Shaping a nanobody against an Enterococcus MarR-type protein

The starting design is a 113-residue nanobody that sits against a mostly helical surface of an Enterococcus HTH marR-type domain-containing protein. All structures and binding effects here are computed, and none has been tested experimentally.

Target (possibly one domain of the protein): MTEDIGMLIKQLYDAKEKRANEQLKSFDLTFSQFRILIYLHEQLEPTSMKAVEREFSLTQQTVAGLVKRLESKGFLYTKESPTDKRAKEIRLTEKGEASYQEAAGAYYQAQTSLTKGLSAAEEMELQRMLKILLNNMSSVVE

Starting nanobody: EVQLVESGGGVVQPGGSLRLSCVASRIDFKLKAMAWYRQTPGNQRDWLATIFRTGTARYADSVKGRFTVSRDNAKNTVYLQMNSLRPEDTALYYCRDERRGYWGQGTLVTVSS

Predicted complex (target, then binder):
Amino acid sequence: MTEDIGMLIKQLYDAKEKRANEQLKSFDLTFSQFRILIYLHEQLEPTSMKAVEREFSLTQQTVAGLVKRLESKGFLYTKESPTDKRAKEIRLTEKGEASYQEAAGAYYQAQTSLTKGLSAAEEMELQRMLKILLNNMSSVVE
Amino acid sequence: EVQLVESGGGVVQPGGSLRLSCVASRIDFKLKAMAWYRQTPGNQRDWLATIFRTGTARYADSVKGRFTVSRDNAKNTVYLQMNSLRPEDTALYYCRDERRGYWGQGTLVTVSS
């Protein structure tokens, strides 16, 4: 009663982010940075700053800061878009790809603790319900 | 909807081999990191291996050297080759789309003498 669903979601995200940051520290990554590496790994085509903003629902300033940090670490690079001189394209470097793969196994293994005690079917049902909540709070969610 | 269908499970003696398959539909499979997990009754699912878009793979220490994950993008299929099987490898084996969190239905592997 003292904690509604919204507060539980916030507490869960904060706890997950804290654990992920602790785990990813040995890989020289934060949780926010690692999320970007996951996304970039799966792109066949060069990715824009705008695409990252949309994917993660982050501001232009936040994405620019994350990209700058990852670029300074040698994990990604940016270059001017050939079709729009004001846009930048983003790609993983070899170092960034390797760092993602080294961290991903440990990260995903640790994520099983989040749903410890749930069956695969229960996890899928929880995911379905969370998507309903997300849609209720956003007109652009699927 | 994304669908993941595992197959290839069965009963095998200790020291034996099995090859599991997971066929994915309705996703751009070649862009996905795909993984294998296993679960015994009353326990959480244990991560075993991930194969990345690039074809490289990472393994849990418990199966490293015995299990090999591979993919065939033309068939939207990921495989788990399991060698030198032990009774403790008895479990329900799942494949998973790691980014989106989709699970298959699982295929049972029983290792017993």

Numbering runs sequentially along each chain, not by an antibody scheme. The binder's CDR1 touches target Leu44, CDR2 lies against target His41, Tyr100, Gln101 and Ala104, and CDR3 reaches target Glu42, Glu55 and Tyr108. The framework adds contacts, including a salt bridge from Arg45 to target Glu123. Each candidate mutates the current lead, initially this design, and is compared with it.

1. Q: What does arginine do in place of binder Lys32, which grazes target Glu42? A: Computed binding is about the same. Arg32 keeps the positive charge but finds no lasting contact, and the lead stays.

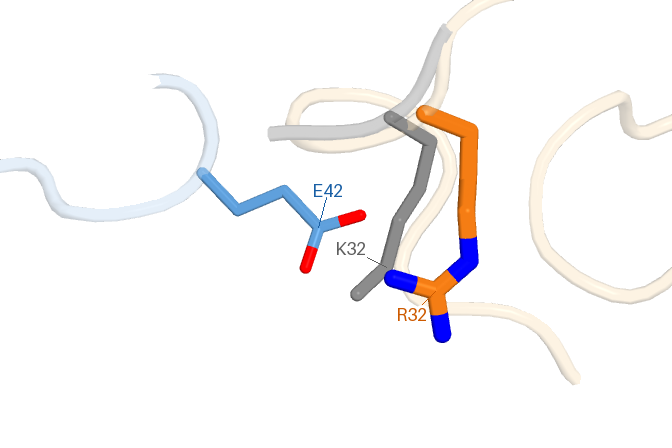
Arginine in place of Lys32 near target Glu42, with the old side chain gray, the new one orange and target residues blue. Here and below, any dashes link polar atoms that lie close in one sampled model; the text counts only contacts that most of the models share.

2. Q: Binder Arg58 rests on target Gln101, and binder Tyr102 brushes target Gln127 and Lys131. What about tyrosine in place of Arg58 and asparagine in place of Tyr102? A: The pair is computed to be strongly unfavorable. No reliable pose emerges, and either mutation could be responsible.

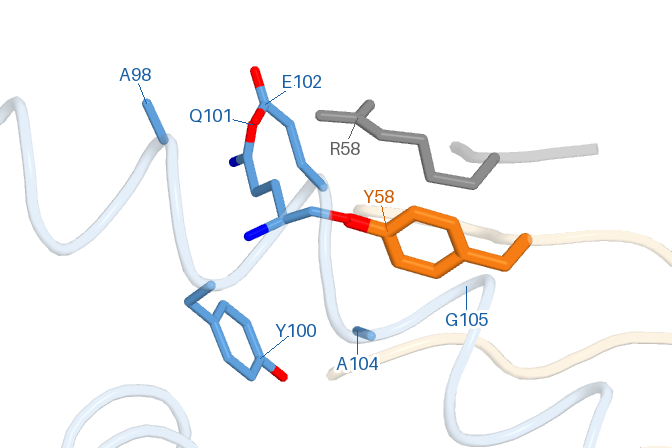
Tyrosine in place of Arg58, with target Gln101, Glu102 and neighbors.

3. Q: Binder Arg99 lies against target Ile38 and forms salt bridges with target Glu42 and Glu55. What happens with asparagine in its place? A: Computed binding drops sharply, and the pose becomes uncertain. Short, neutral asparagine probably cannot replace arginine's reach and charge at this acidic patch.

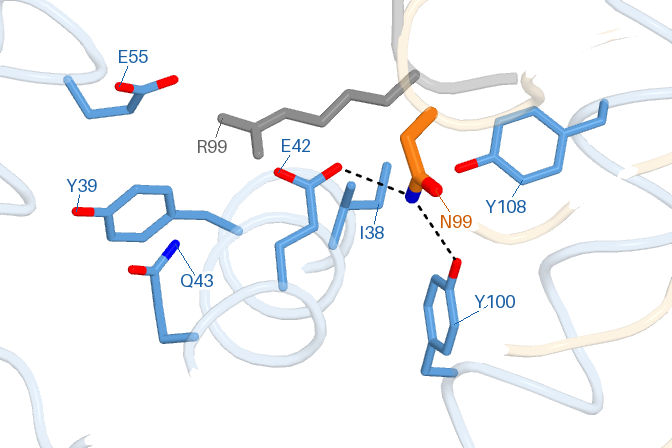
Asparagine in place of Arg99, with target Ile38, Glu42 and Glu55.

4. Q: Binder Lys30 has no steady contact, while binder Glu98 leans on target Tyr108. How do arginine in place of Lys30 and glutamine in place of Glu98 fare? A: Computed binding hardly moves, so neither is kept. Arg30 skims target Leu44, Gln98 still meets Tyr108, and binder Tyr102 gains a hydrogen bond to target Lys131. The charge at position 98 appears dispensable here.

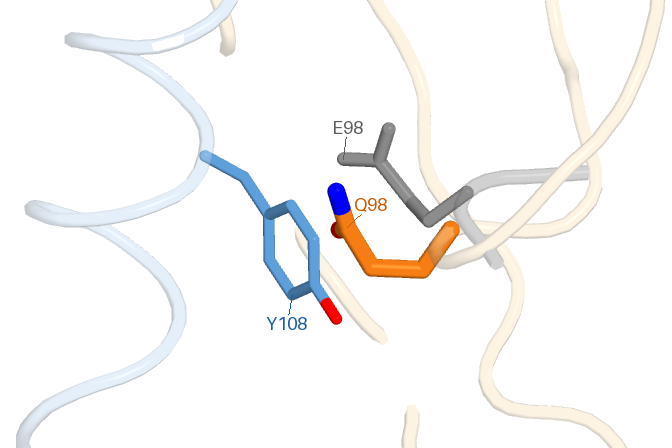
Glutamine in place of Glu98 beside target Tyr108.

5. Q: What follows from glutamine in place of binder Leu31, which touches target Leu44, and tyrosine in place of binder Arg96, which has no stable target contact? A: Computed binding goes far down. Without a dependable pose, the contacts cannot explain why.

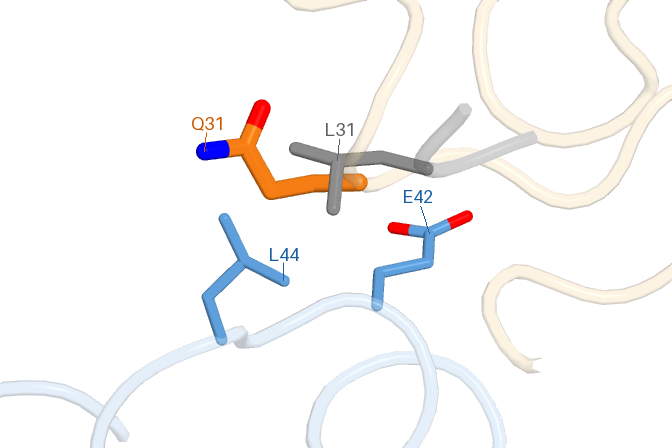
Glutamine in place of Leu31, with target Glu42 and Leu44.

6. Q: How about methionine in place of binder Leu31, the neighbor of target Leu44? A: The mutation is computed to be roughly neutral and is set aside. Met31 loses the contact, while binder Arg58 and Trp103 pick up target Glu102 and Ala120, respectively. Leucine's packing seems to contribute little, or these gains offset its loss.

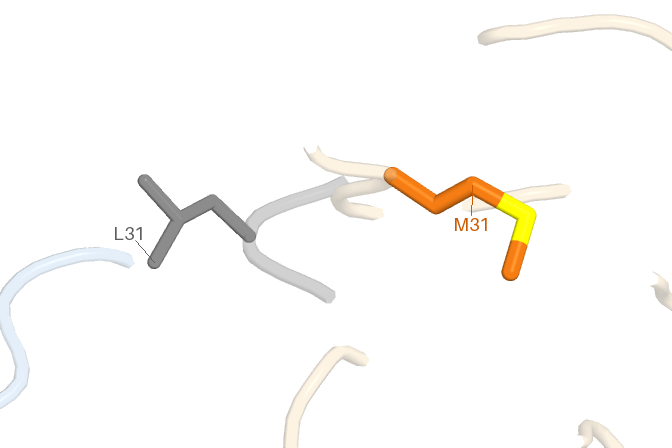
Methionine in place of Leu31, with the old binder laid onto the new pose and no target residue near enough to draw.

7. Q: Binder Arg53 hydrogen-bonds to the backbone of target His41, and binder Arg96 has no steady partner. What about histidine in place of Arg53 and isoleucine in place of Arg96? A: Together they are computed to be very unfavorable, with no trustworthy pose. Both candidates that replace Arg96 fare badly, which may reflect a role in supporting CDR3, but neither isolates it.

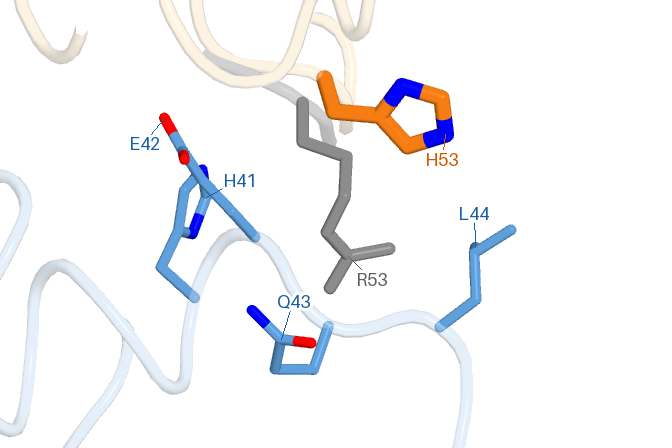
Histidine in place of Arg53, laid onto the earlier design's pose near target His41 to Leu44.

8. Q: What does serine do in place of binder Leu31, next to target Leu44? A: Computed binding goes up, making this the current lead. Ser31 still touches Leu44, now joined by binder Lys30, and binder Lys32 forms a salt bridge with target Glu42. The smaller side chain may let CDR1 settle closer, although binder Asp97 also approaches the like charge of Glu42.

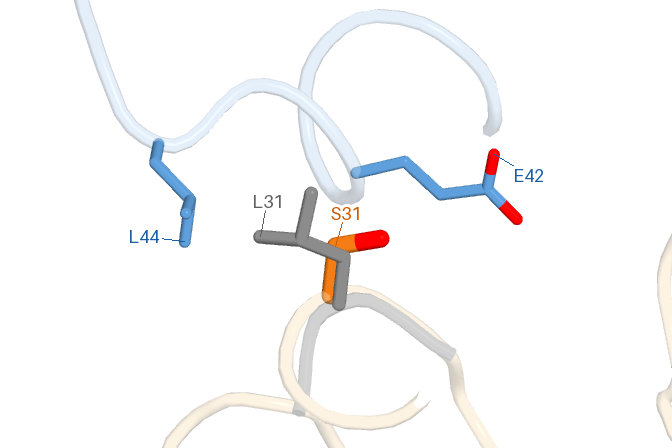
Serine in place of Leu31, with target Glu42 and Leu44.

9. Q: Binder Phe52 nestles among target His41, Tyr100, Gln101 and Ala104. What happens with leucine in its place? A: This is computed to be highly unfavorable, and no convincing pose remains. Leucine is also hydrophobic, so the site probably needs the ring's broad, flat surface.

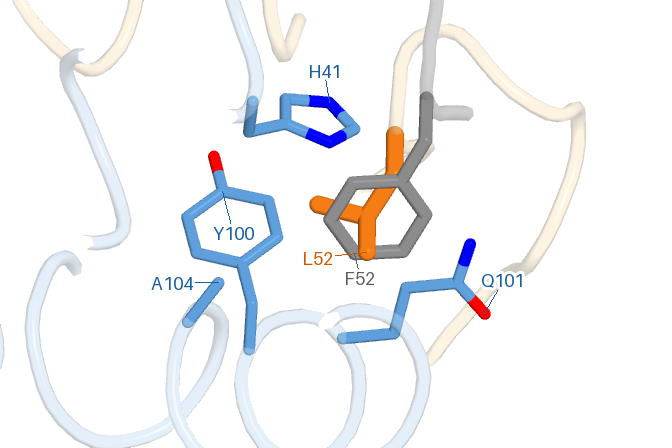
Leucine in place of Phe52 among target His41, Tyr100, Gln101 and Ala104.

10. Q: How does valine fare in place of binder Glu98, against target Tyr108? A: Computed binding goes down. Val98 still contacts the ring, but binder Thr56 trades its hydrogen bond to target Gln101 for simple packing. A short, branched side chain may suit CDR3 less well, though the contacts leave this open.

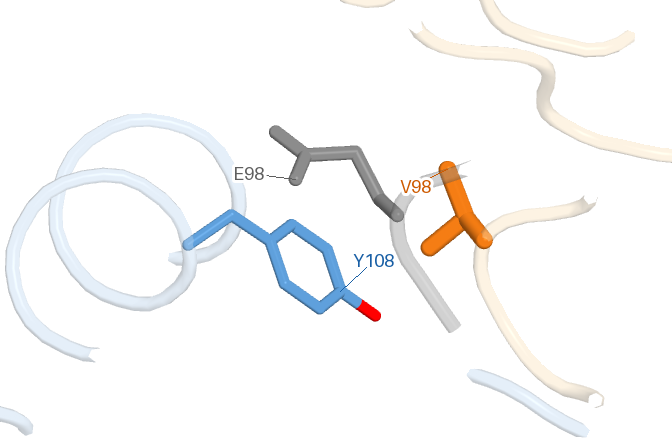
Valine in place of Glu98 beside target Tyr108.

11. Q: Binder Ser31 touches target Leu44, Phe52 fills the site by target Tyr100, Thr56 bonds to target Gln101, and Tyr102 grazes target Gln127 and Lys131. What about tryptophan in place of Ser31, alanine in place of both Phe52 and Thr56, and lysine in place of Tyr102? A: Computed binding falls steeply, leaving the pose unresolved. Losing Phe52 could be enough, given candidate 9, but the other mutations may contribute.

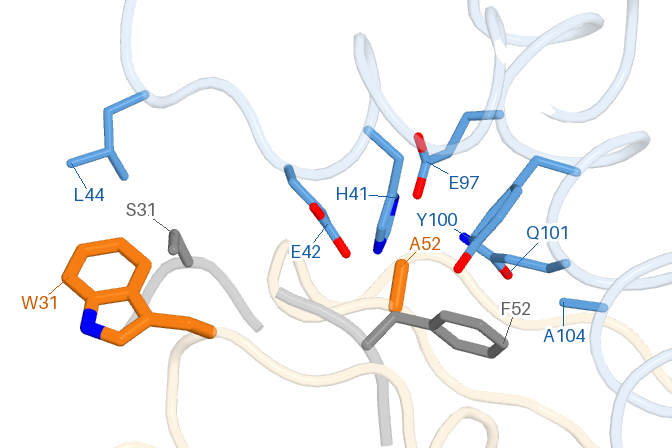
Alanine in place of Phe52 and tryptophan in place of Ser31, with target His41, Leu44 and Tyr100.

12. Q: Binder Ser31 meets target Leu44, Glu98 meets target Tyr108, Arg99 bridges target Glu42 and Glu55, and Gly101 skims target Gln127. What follows from glycine in place of Ser31, methionine in place of Glu98, glutamate in place of Arg99 and tryptophan in place of Gly101? A: The set is computed to be strongly unfavorable. Met98 adds target Ala104, and Trp101 lies along target Gln111, Thr112 and Thr115 while bonding to target Glu123. However, Gly31 leaves Leu44, and binder Thr54 and Thr56 lose hydrogen bonds to target Gln101. Glu99 gives up both salt bridges and puts negative charge beside Glu42, a likely source of harm.

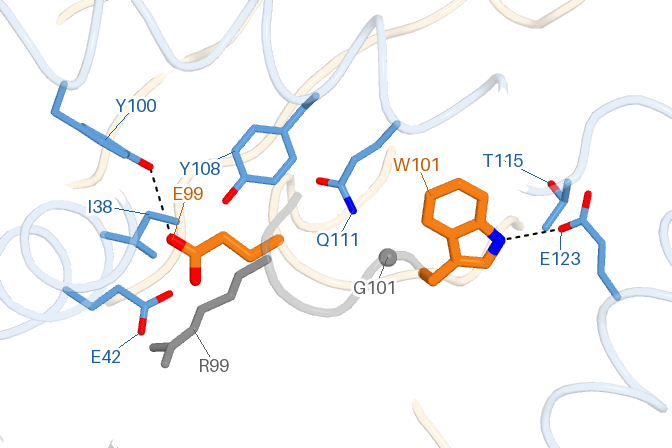
Glutamate in place of Arg99 and tryptophan in place of Gly101, with target Glu42, Gln111, Thr115 and Glu123.

13. Q: Binder Lys30 rests on target Leu44, and binder Ala33 just reaches target Tyr100. How do arginine in place of Lys30 and threonine in place of Ala33 fare? A: The pair is computed to be favorable and joins the current lead. Thr33 hydrogen-bonds to Tyr100 and, through its backbone, to target Glu42, while Arg30 only brushes Leu44. The new bonds plausibly outweigh one lost from binder Arg53 to target His41 and another from binder Thr56 to target Gln101, though threonine is not tested alone.

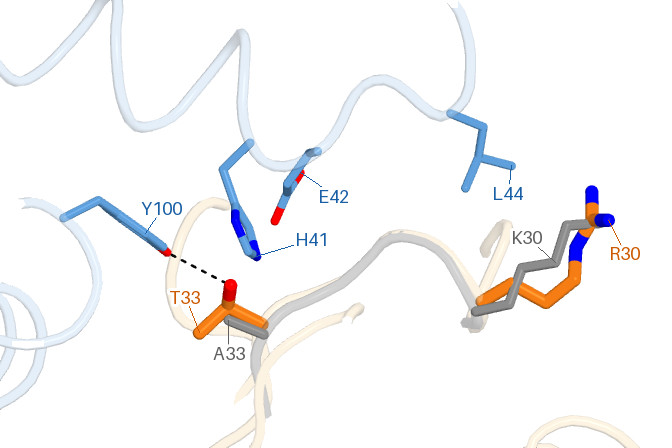
Threonine in place of Ala33 and arginine in place of Lys30, with target Glu42, Leu44 and Tyr100.

14. Q: What about methionine in place of binder Phe52, between target His41 and Ala104, and aspartate in place of binder Glu98, on target Tyr108? A: Computed binding goes far down, and the pose is unreliable. This fits a need for the ring, although shortening residue 98 could also matter.

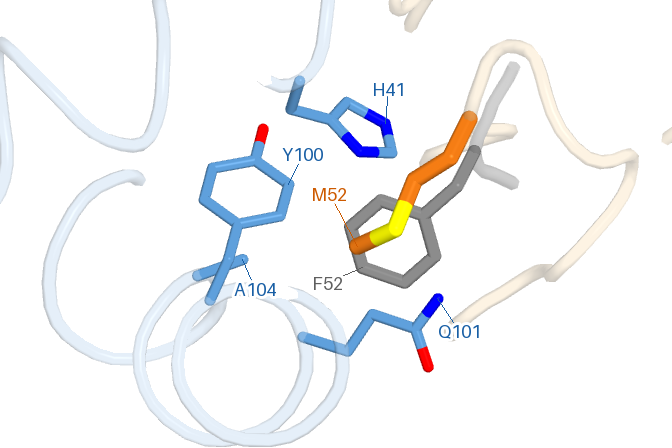
Methionine in place of Phe52 among target His41, Tyr100, Gln101 and Ala104.

15. Q: Binder Phe29 has no steady contact, Ser31 touches target Leu44, Arg53 packs and bonds with target His41, and Arg58 rests on target Glu102. What happens with isoleucine in place of Phe29, alanine in place of Ser31, glycine in place of Arg53 and glutamine in place of Arg58? A: Computed binding rises, and all four enter the current lead. Ile29 stays off the target, Ala31 touches target Glu42 and Leu44, Gly53 bonds to His41 through its own backbone, and Gln58 bonds to the backbone of target Gln101. A few contacts elsewhere are gained or lost. Smaller side chains may let the loops fit more snugly, but no single mutation can be credited.

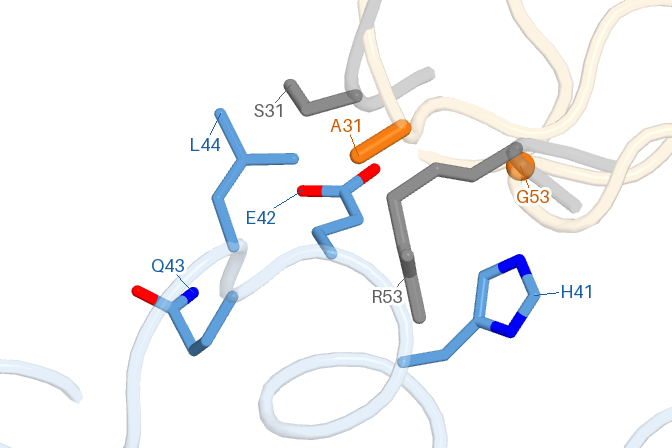
Alanine in place of Ser31 and glycine in place of Arg53, with target His41, Glu42 and Leu44.

16. Q: Binder Thr33 bonds to target Tyr100, which binder Phe52 also lies against. What about tyrosine in place of Thr33 and asparagine in place of Phe52? A: The combination is computed to be very unfavorable, with no credible pose. Tyrosine may crowd the site, and it apparently cannot make up for the missing phenylalanine.

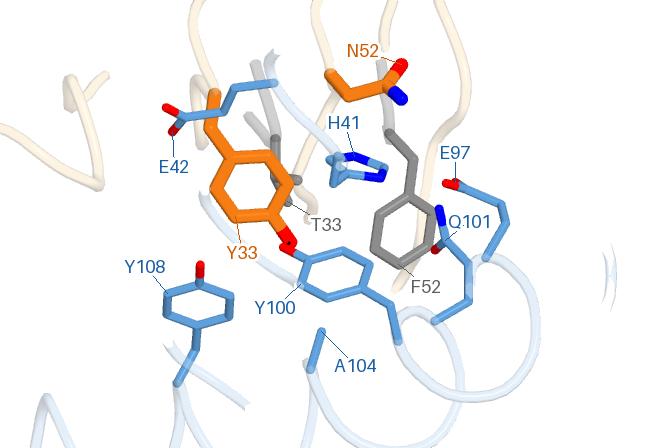
Tyrosine in place of Thr33 and asparagine in place of Phe52, with target His41, Tyr100 and Gln101.

17. Q: Binder Ala31 touches target Glu42 and Leu44, Thr33 bonds to target Tyr100, Gln58 bonds to target Gln101, and Glu98 leans on target Tyr108. What follows from leucine in place of Ala31, serine in place of Thr33, arginine in place of Gln58 and glutamine in place of Glu98? A: Computed binding drops sharply. Ser33 still bonds to Tyr100 and Gln98 still meets Tyr108, but Leu31 loses Glu42 and Arg58 merely rests on Gln101. Binder Arg100 also loses its backbone bond to target Gln127. Restoring bulk at 31 and 58 may loosen the fit, though the contacts only partly explain so large a fall.

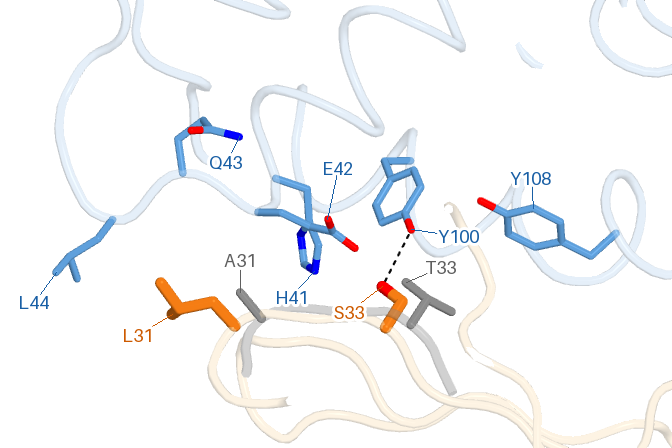
Leucine in place of Ala31 and serine in place of Thr33, with target Glu42, Leu44 and Tyr100.

Candidate 15 is the best overall, with a confidently modeled interface and computed binding far above the start. It carries Ile29, Arg30, Ala31, Thr33, Gly53 and Gln58.

Final nanobody: EVQLVESGGGVVQPGGSLRLSCVASRIDIRAKTMAWYRQTPGNQRDWLATIFGTGTAQYADSVKGRFTVSRDNAKNTVYLQMNSLRPEDTALYYCRDERRGYWGQGTLVTVSS

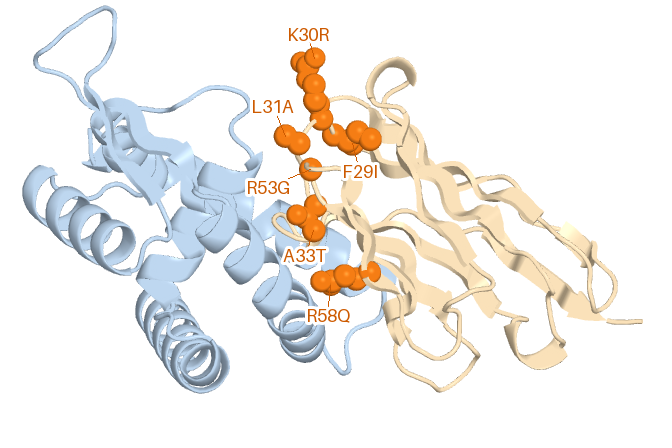
The final complex, with the target pale blue, the binder pale orange and side chains that differ from the start as orange spheres.

The predictions favor two anchors on the binder: the ring of Phe52 among target His41, Tyr100, Gln101 and Ala104, and the long, positive Arg99 at target Glu42 and Glu55. Around them, they favor serine or alanine at binder position 31 near target Leu44, and glutamate or possibly glutamine at 98 against target Tyr108. Thr33, Gly53 and Gln58 supply hydrogen bonds to target Tyr100, His41 and Gln101, respectively, although each is supported only in combination. Framework Arg45 and Trp103 hold target Glu123 in the final model.

The predictions argue against nonaromatic replacements for binder Phe52, a short neutral or acidic residue at 99, valine at 98 and, less certainly, replacing Arg96. On this target, they favor keeping both anchors and surrounding them with compact side chains and well-placed hydrogen bonds.